Researcher: The target is the catalytic subunit of molybdopterin synthase: MDCIKITTDKIEVAESLSSLSNPSCGATACFIGTTRDSFEGKKVKQLSYEAFGKMALKELRKISDAMKSEWPIANVALIHRIGTVPVCETSVLVAASSAHRKDALEAVSFGIDAIKAKVPIWKKEEYEDGTYQWKENCECKNSVKHLTNEPE

The starting nanobody is: EVQLLESGGGLVQPGGSLRLSCAASGFTFSDYLMSWVRQAPGKGPEWVSGISRFEGHAYYADSVKGRFTISRDNSKNTLYLQMNSLRAEDTAVYYCARYRPYTSSDYGEPDYRGQGTLVTVSS

Predicted structure:
């Protein structure tokens, strides 16, 4: 069963993965994004995510459709939490089930990259020293420099 | 009383430019996400662009990306839409809309919309 949502509720990863079960699938892959307790030497107090929720959900559905078009996957979970996400809690879950592992792994990798690039979600990173920084949700692994933090 | 007052619409030729403004009053402007929504004759509402509470994080519908620029000035309680390279299909009533940053059930539906300003793109 597919699960595509934007939510302020805690993401229950184990339950979400169980819902992807399908008798014809031998594989489920996932990416779990969580709040870390530090960034560039500063201690992170919390992350707060904001979104244009209706448009974010619409973009998540397009991403799900693209995943199913490009890979023979059965079920998809694309879940992003908004609001305050404490350290160690899950902010995003991307998961797919398929007959074979390669399809699930590749689809999930595409899904998380697409979410980071296209979905109108951004975050406020608050630090223990009382400062903060607004950031796009993008985490480009190979092109970080051209997507640098914007001024506060 | 909450007010969103759009202005700057008018008649313009294809390829031309217009700048829309939305003056906000009756609430703390910097607490809200803002967007532009348009409604062409005979069609439903279309989300055009949105901007986070602080200038710098803007999002656009594919149909306007590269041609339109959204901005806000929190010190003047004003939202802007710079529209360049206008096309006939951009003809619509343009509405300023405000959004709470998040909700658990409605995931960012607008809670107030202005009366709109008409943009007509015609030769």
């Amino acid at each position: 069963m597919d699960c595509i949502k934007i939510t302020t509720d805690k993401i229950e990863v184990a339950e979400s993965l169980s819902s992807l079960s399908n008798p014809s699938c031998g594989a489920t892959a996932c990416f779990i994004g969580t709040t870390r307790d530090s960034f560039e030497g500063k201690k992170v107090k919390q992350l707060s995510y904001e979104a244009f929720g209706k448009m974010a959900l619409k973009e998540l559905r397009k991403i799900s459709d693209a995943m199913k078009s490009e890979w023979p996957i059965a079920n998809v979970a694309l879940i992003h939490r908004i609001g305050t996400v404490p350290v160690c809690e899950t902010s995003v879950l991307v998961a797919a089930s398929s007959a074979h592992r390669k399809d699930a792994l590749e689809a999930v990798s595409f899904g998380i990259d697409a979410i980071k690039a296209k979905v109108p979600i951004w975050k406020k990173e608050e630090y223990e020293d009382g400062t903060y920084q607004w950031k796009e949700n993008c985490e480009c692994k190979n092109s970080v420099k051209h997507l640098t933090n914007e001024p506060e | 009383e909450v007010q969103l007052l759009e202005s700057g619409g008018g008649l313009v030729q294809p390829g031309g430019s217009l700048r829309l403004s939305c003056a906000a009053s009756g609430f703390t402007f910097s607490d809200y996400l803002m967007s532009w929504v348009r409604q062409a004759p005979g069609k439903g509402p279309e989300w055009v662009s949105g901007i986070s509470r602080f200038e710098g994080h803007a999002y656009y519908a594919d149909s306007v990306k590269g041609r339109f620029t959204i901005s806000r000035d929190n010190s003047k309680n004003t939202l802007y839409l710079q529209m360049n390279s206008l096309r006939a299909e951009d003809t619509a009533v343009y509405y300023c809309a405000r959004y709470r940053p998040y909700t658990s059930s409605d995931y960012g539906e607008p809670d107030y919309r202005g009366q709109g300003t008409l943009v007509t793109v015609s030769s």

How does it sit, numbering each chain sequentially?

Modeller: Binder Leu33, Trp47 and Tyr99 gather around target Phe52. CDR2 covers target Trp122 and Trp134, with binder Arg53 forming a salt bridge to target Glu50, while CDR3 reaches target Ile6, Lys54 and Ile82. All structures and outcomes here are computed and would need checking by experiment.

Researcher: What does p.Tyr107Asp do?

Modeller: This CDR3 tyrosine touches target Ile6, Gly53, Lys54 and Leu57. The prediction is essentially unchanged, so the start remains the working design. Aspartate finds no steady partner, but the pose shifts and binder Ser105 picks up target Ile6, which may compensate.

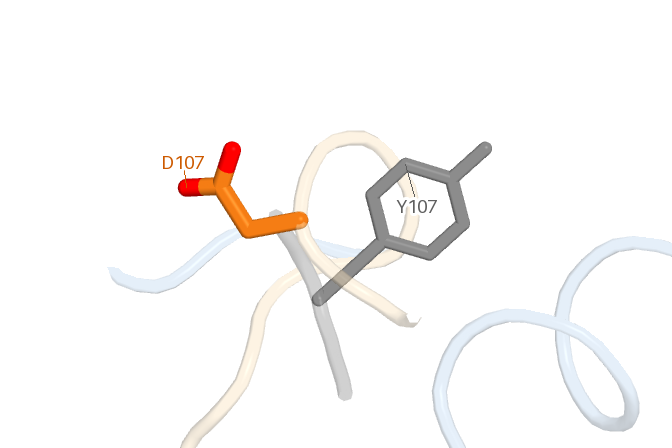
The p.Tyr107Asp site, old binder overlaid on the new pose, shows the old side chain gray and the new orange, with no target residue (otherwise blue) near enough to draw. In every panel, a dashed line is a polar contact in that particular model; a bond that most other predictions lack is treated as absent in the text.

Researcher: And p.Ser52Tyr with p.Tyr102Leu?

Modeller: Ser52 in CDR2 rests on target Trp122, and Tyr102 in CDR3 on target Ile82 and Gly83. The variant comes out behind in the prediction. Tyr52 adds a hydrogen bond to target Glu50, while Leu102 only grazes the surface; either mutation could be responsible.

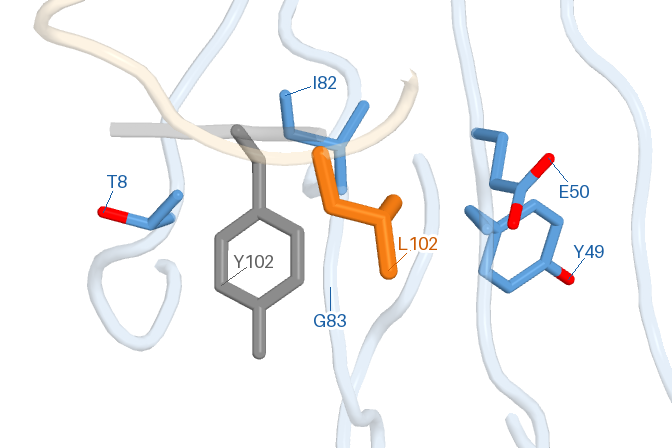
Mutation p.Tyr102Leu beside target Tyr49, Glu50, Ile82 and Gly83.

Researcher: What about p.Ser52Tyr alone?

Modeller: Replacing just that serine against target Trp122 is predicted to impair binding severely. No reliable pose emerges, so I can only infer that the ring is too bulky there.

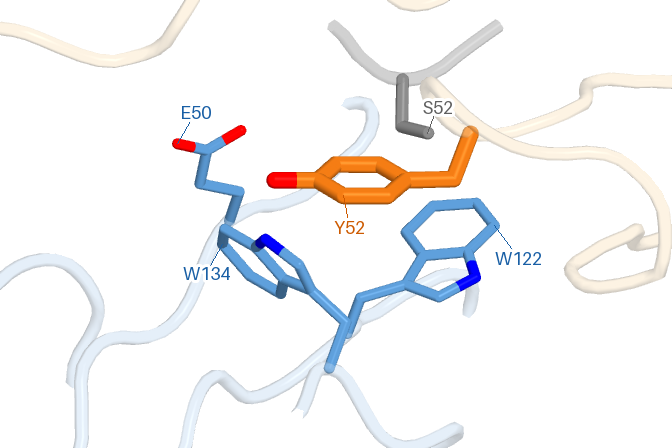
Mutation p.Ser52Tyr with target Glu50, Trp122 and Trp134.

Researcher: How do p.Leu33Ile, p.Gly56Tyr and p.Gly108Tyr fare together?

Modeller: Leu33 in CDR1 contacts target Phe52 and Trp122, Gly56 in CDR2 has no steady partner, and Gly108 in CDR3 brushes target Gly53. This variant scores far below the working design, and its placement is uncertain. Altered branching or lost glycine flexibility might distort the loops.

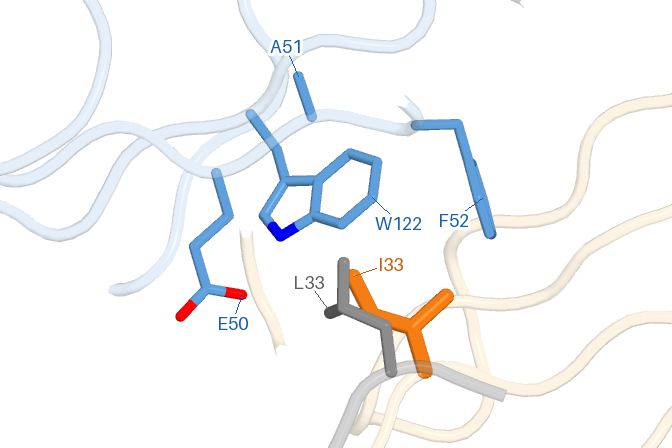
Mutation p.Leu33Ile near target Phe52 and Trp122.

Researcher: And p.Thr103Arg?

Modeller: Thr103 in CDR3 skims target Thr8 and Ile82. Predicted binding stays about level, and the mutation is not kept. The pose shifts and arginine makes no lasting contact, suggesting a peripheral position.

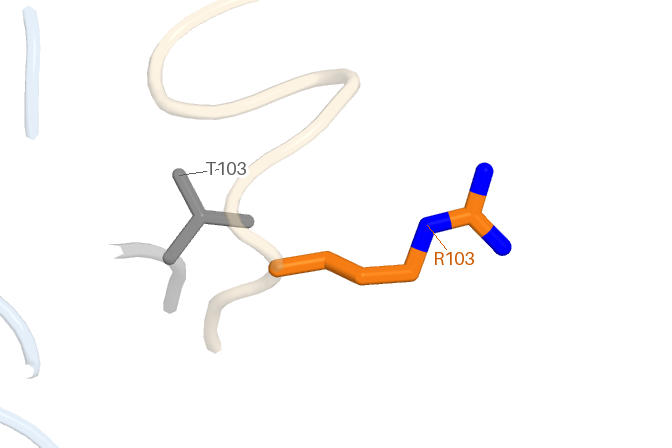
Mutation p.Thr103Arg, with no target residue close enough to draw.

Researcher: What happens with p.Ile51Tyr?

Modeller: Ile51 in CDR2 hardly reaches target Phe52. The modelled interaction gets stronger, and this becomes the working design. Tyrosine is just as marginal a contact. Elsewhere, binder Tyr102 trades target Ile82 for Ser48, and binder Tyr99 leaves target Phe52. These contacts don't explain the gain.

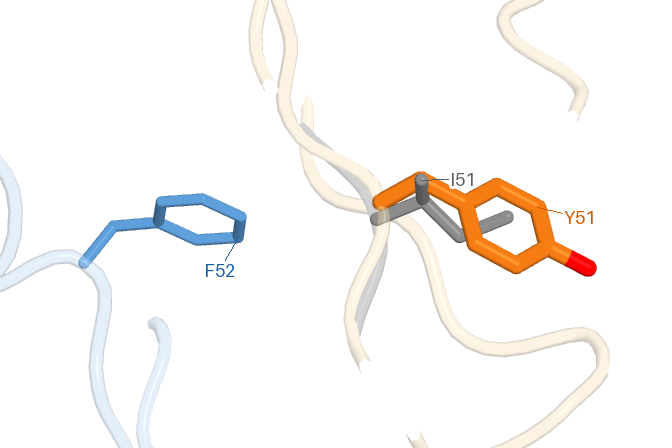
Mutation p.Ile51Tyr beside target Phe52.

Researcher: On that background, what does p.Tyr59Ser do?

Modeller: Tyr59 in CDR2 lies against target Pro120. The variant is expected to be a much weaker binder. Serine scarcely reaches target Pro120 or Trp122, so the loss probably reflects removing a broad ring that packs well against proline.

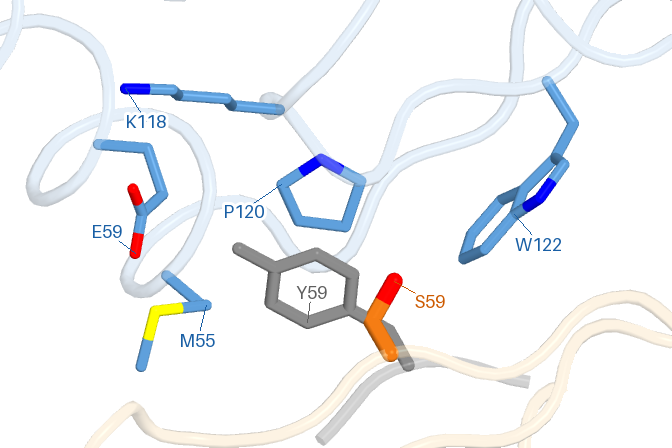
Mutation p.Tyr59Ser with target Met55, Pro120 and Trp122.

Researcher: And p.Tyr51His with p.Tyr102Arg?

Modeller: Binder Tyr51 grazes target Phe52, while binder Tyr102 contacts target Ser48, Glu50 and Gly83. The pair scores about the same and is not carried forward. His51 remains marginal, and Arg102 keeps only Gly83. New hydrogen bonds, from binder Tyr59 and Ser105 to the backbone of target Ile121 and Ile6 respectively, may offset the lost packing.

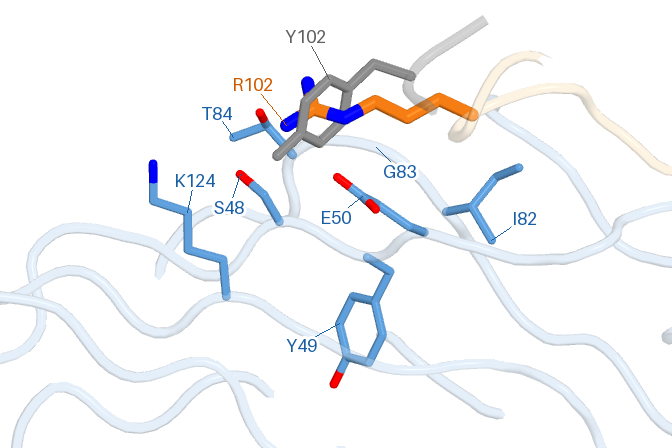
Mutation p.Tyr102Arg near target Ser48, Glu50 and Gly83.

Researcher: What about p.His57Tyr, p.Tyr102His and p.Glu109Gln?

Modeller: His57 in CDR2 touches target Glu136, Tyr102 sits as before, and Glu109 in CDR3 pairs with target Lys54. The variant comes out far behind in the prediction. In a shifted pose, both new rings still contact the target, but neutral Gln109 loses the salt bridge. That is a plausible cause, though it isn't isolated.

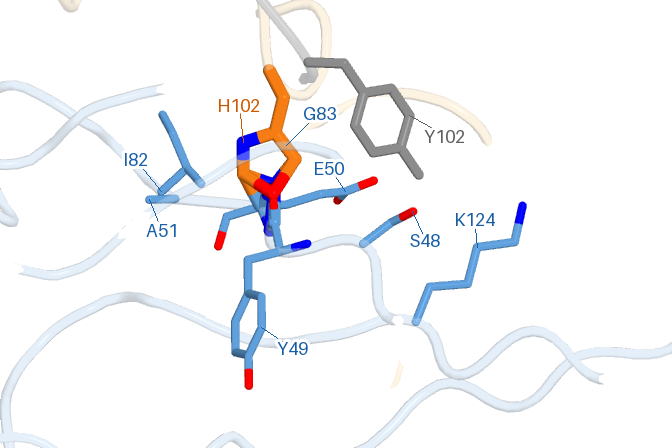
Mutation p.Tyr102His among target Tyr49, Glu50, Ile82 and Gly83.

Researcher: How does p.Ser35Met fare?

Modeller: Ser35 in CDR1 only just meets target Phe52. The modelled interaction gets much weaker. Methionine reaches target Phe52 and Met55, but the pose moves and framework Trp47 loses its contact with that phenylalanine. The longer side chain seems to crowd an already occupied patch.

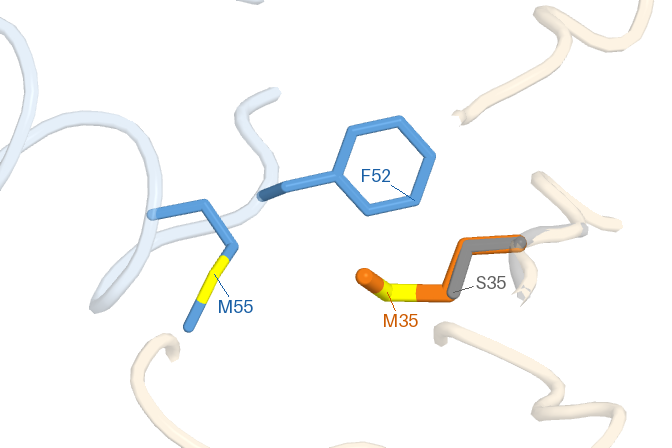
Mutation p.Ser35Met with target Phe52 and Met55, the old binder overlaid on the new pose.

Researcher: And p.Arg53Lys with p.Ser104Asn?

Modeller: Arg53 in CDR2 bridges to target Glu50 and leans on Trp134; Ser104 in CDR3 hydrogen-bonds to target Thr8. Together the mutations are predicted to impair binding greatly, leaving no dependable pose. Lysine keeps the charge but lacks arginine's flat guanidinium group, and asparagine changes the hydrogen-bond geometry. Either might matter.

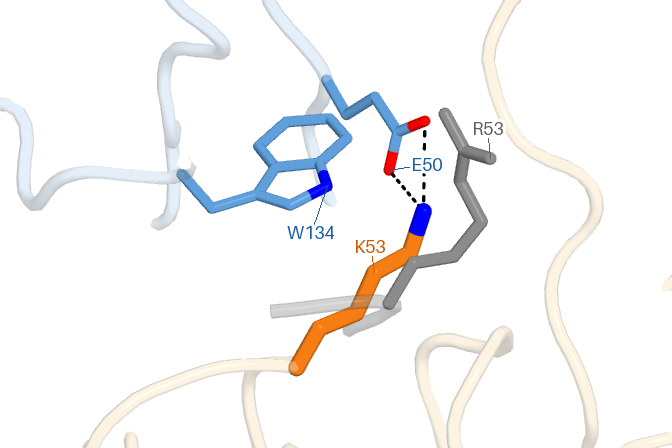
Mutation p.Arg53Lys beside target Glu50 and Trp134.

Researcher: What do p.Phe54Ser and p.His57Phe do?

Modeller: In CDR2, Phe54 covers target Trp122, Trp134, Lys135 and Glu136, while His57 touches only Glu136. This variant comes out ahead in the prediction and becomes the working design. The pose shifts, Ser54 makes no steady contact, and Phe57 takes over that whole patch, also reaching target Lys145. Binder Glu55 now meets target Trp134, and binder Tyr99 regains target Phe52. A hydrophobic ring may fit these strands better from position 57, although neither mutation appears alone.

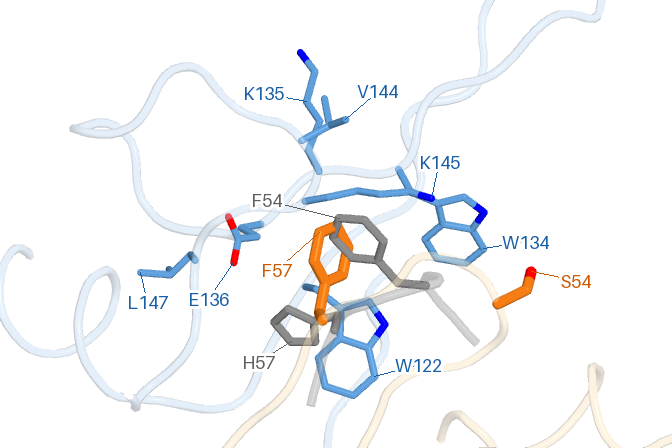
Mutations p.His57Phe and p.Phe54Ser with target Trp122, Trp134, Lys135, Glu136 and Lys145.

Researcher: How does p.Tyr59Ser behave in this setting?

Modeller: Binder Tyr59 now contacts target Phe52, Pro120 and Trp122. The variant scores far below the working design. The pose changes and serine merely brushes Pro120. The same result in both backgrounds supports the inference that the ring's packing matters.

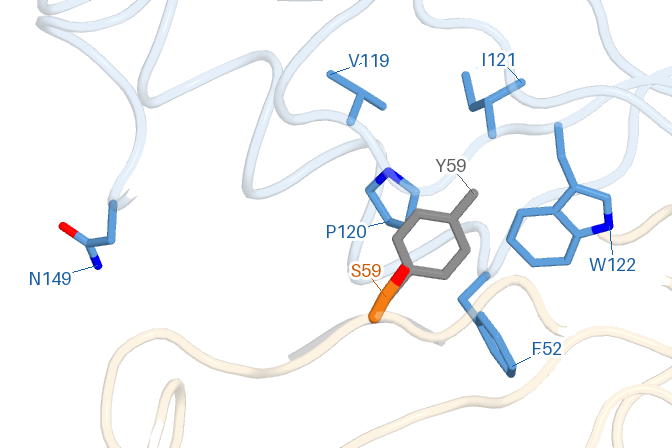
Mutation p.Tyr59Ser near target Phe52, Pro120 and Trp122.

Researcher: What about p.Glu55Tyr, p.Tyr99Leu and p.Pro101Gly?

Modeller: Glu55 in CDR2 hydrogen-bonds to target Trp134; in CDR3, Tyr99 touches target Phe52 and Pro101 target Glu50. The variant is expected to be a weaker binder. Tyr55 hydrogen-bonds to target Glu50 and Trp122, Leu99 keeps its partner, and Gly101 loses contact. A looser CDR3 might outweigh the new bonds, but the effects can't be separated.

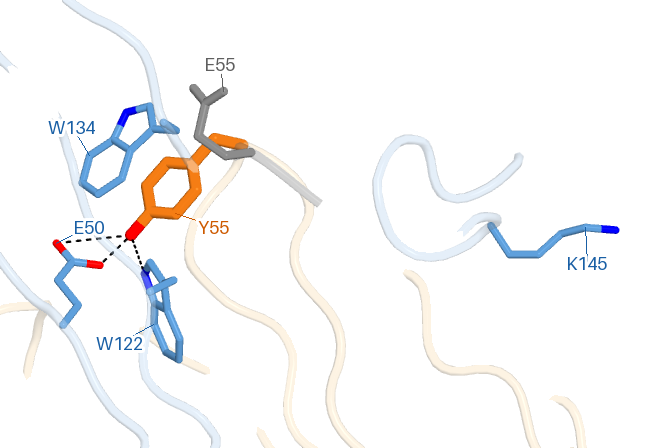
Mutation p.Glu55Tyr with target Glu50, Trp122 and Trp134.

Researcher: And p.Tyr51Ile, p.Ser52Thr and p.Glu109Asp?

Modeller: Binder Tyr51 skims target Phe52, binder Ser52 rests on target Trp122, and binder Glu109 pairs with target Lys54. The combination is predicted to improve binding and is kept. Ile51 stays marginal, Thr52 holds Trp122, and Asp109 both keeps the salt bridge and packs against Lys54. As the pose shifts, binder Pro101 leaves target Glu50. The shorter acid or threonine's extra methyl may give a closer fit, but no single mutation can take the credit.

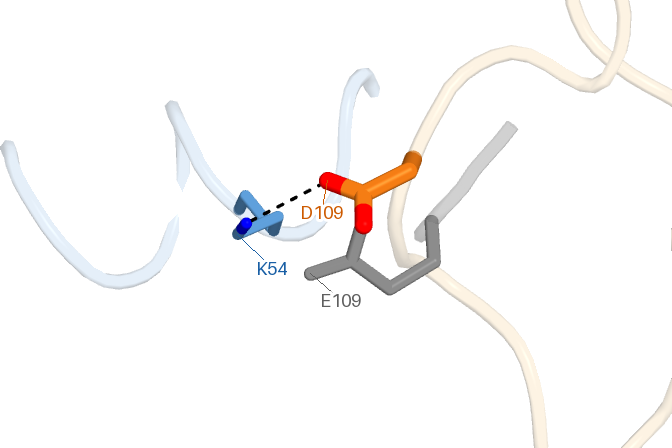
Mutation p.Glu109Asp beside target Lys54.

Researcher: Which design is best overall?

Modeller: The one with that combination: EVQLLESGGGLVQPGGSLRLSCAASGFTFSDYLMSWVRQAPGKGPEWVSGITRSEGFAYYADSVKGRFTISRDNSKNTLYLQMNSLRAEDTAVYYCARYRPYTSSDYGDPDYRGQGTLVTVSS

It carries p.Ser52Thr, p.Phe54Ser, p.His57Phe and p.Glu109Asp, with position 51 back to isoleucine. It scores far above the start, and its interface is confidently predicted.

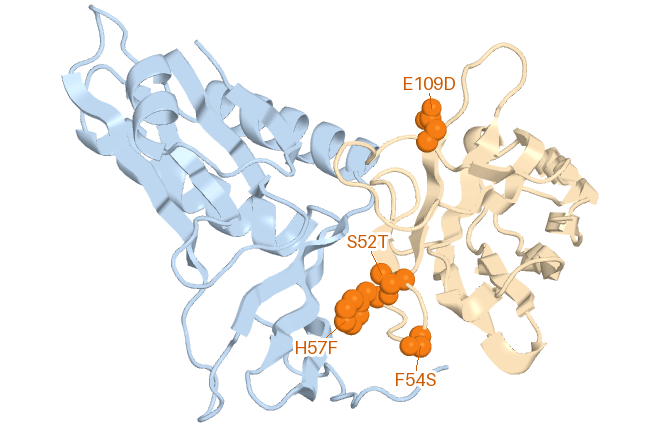
The whole final complex, target pale blue and binder pale orange, with side chains that differ from the start as orange spheres.

Researcher: What does this target want from a binder?

Modeller: The predictions favor hydrophobic and aromatic cover for target Phe52, Pro120, Trp122 and Trp134, supplied by binder Leu33, Trp47, Phe57, Tyr59 and Tyr99. The evidence is clearest for Tyr59. Around that core, they favor binder Arg53 facing target Glu50, an acid at binder 109 facing target Lys54, and a small side chain at binder 52 against target Trp122, though the charged pairs are only altered alongside other mutations. Binder positions 103 and 107 appear more tolerant. The predictions argue against shrinking Tyr59 or adding bulk at binder 35 or 52, even when a larger side chain makes new contacts.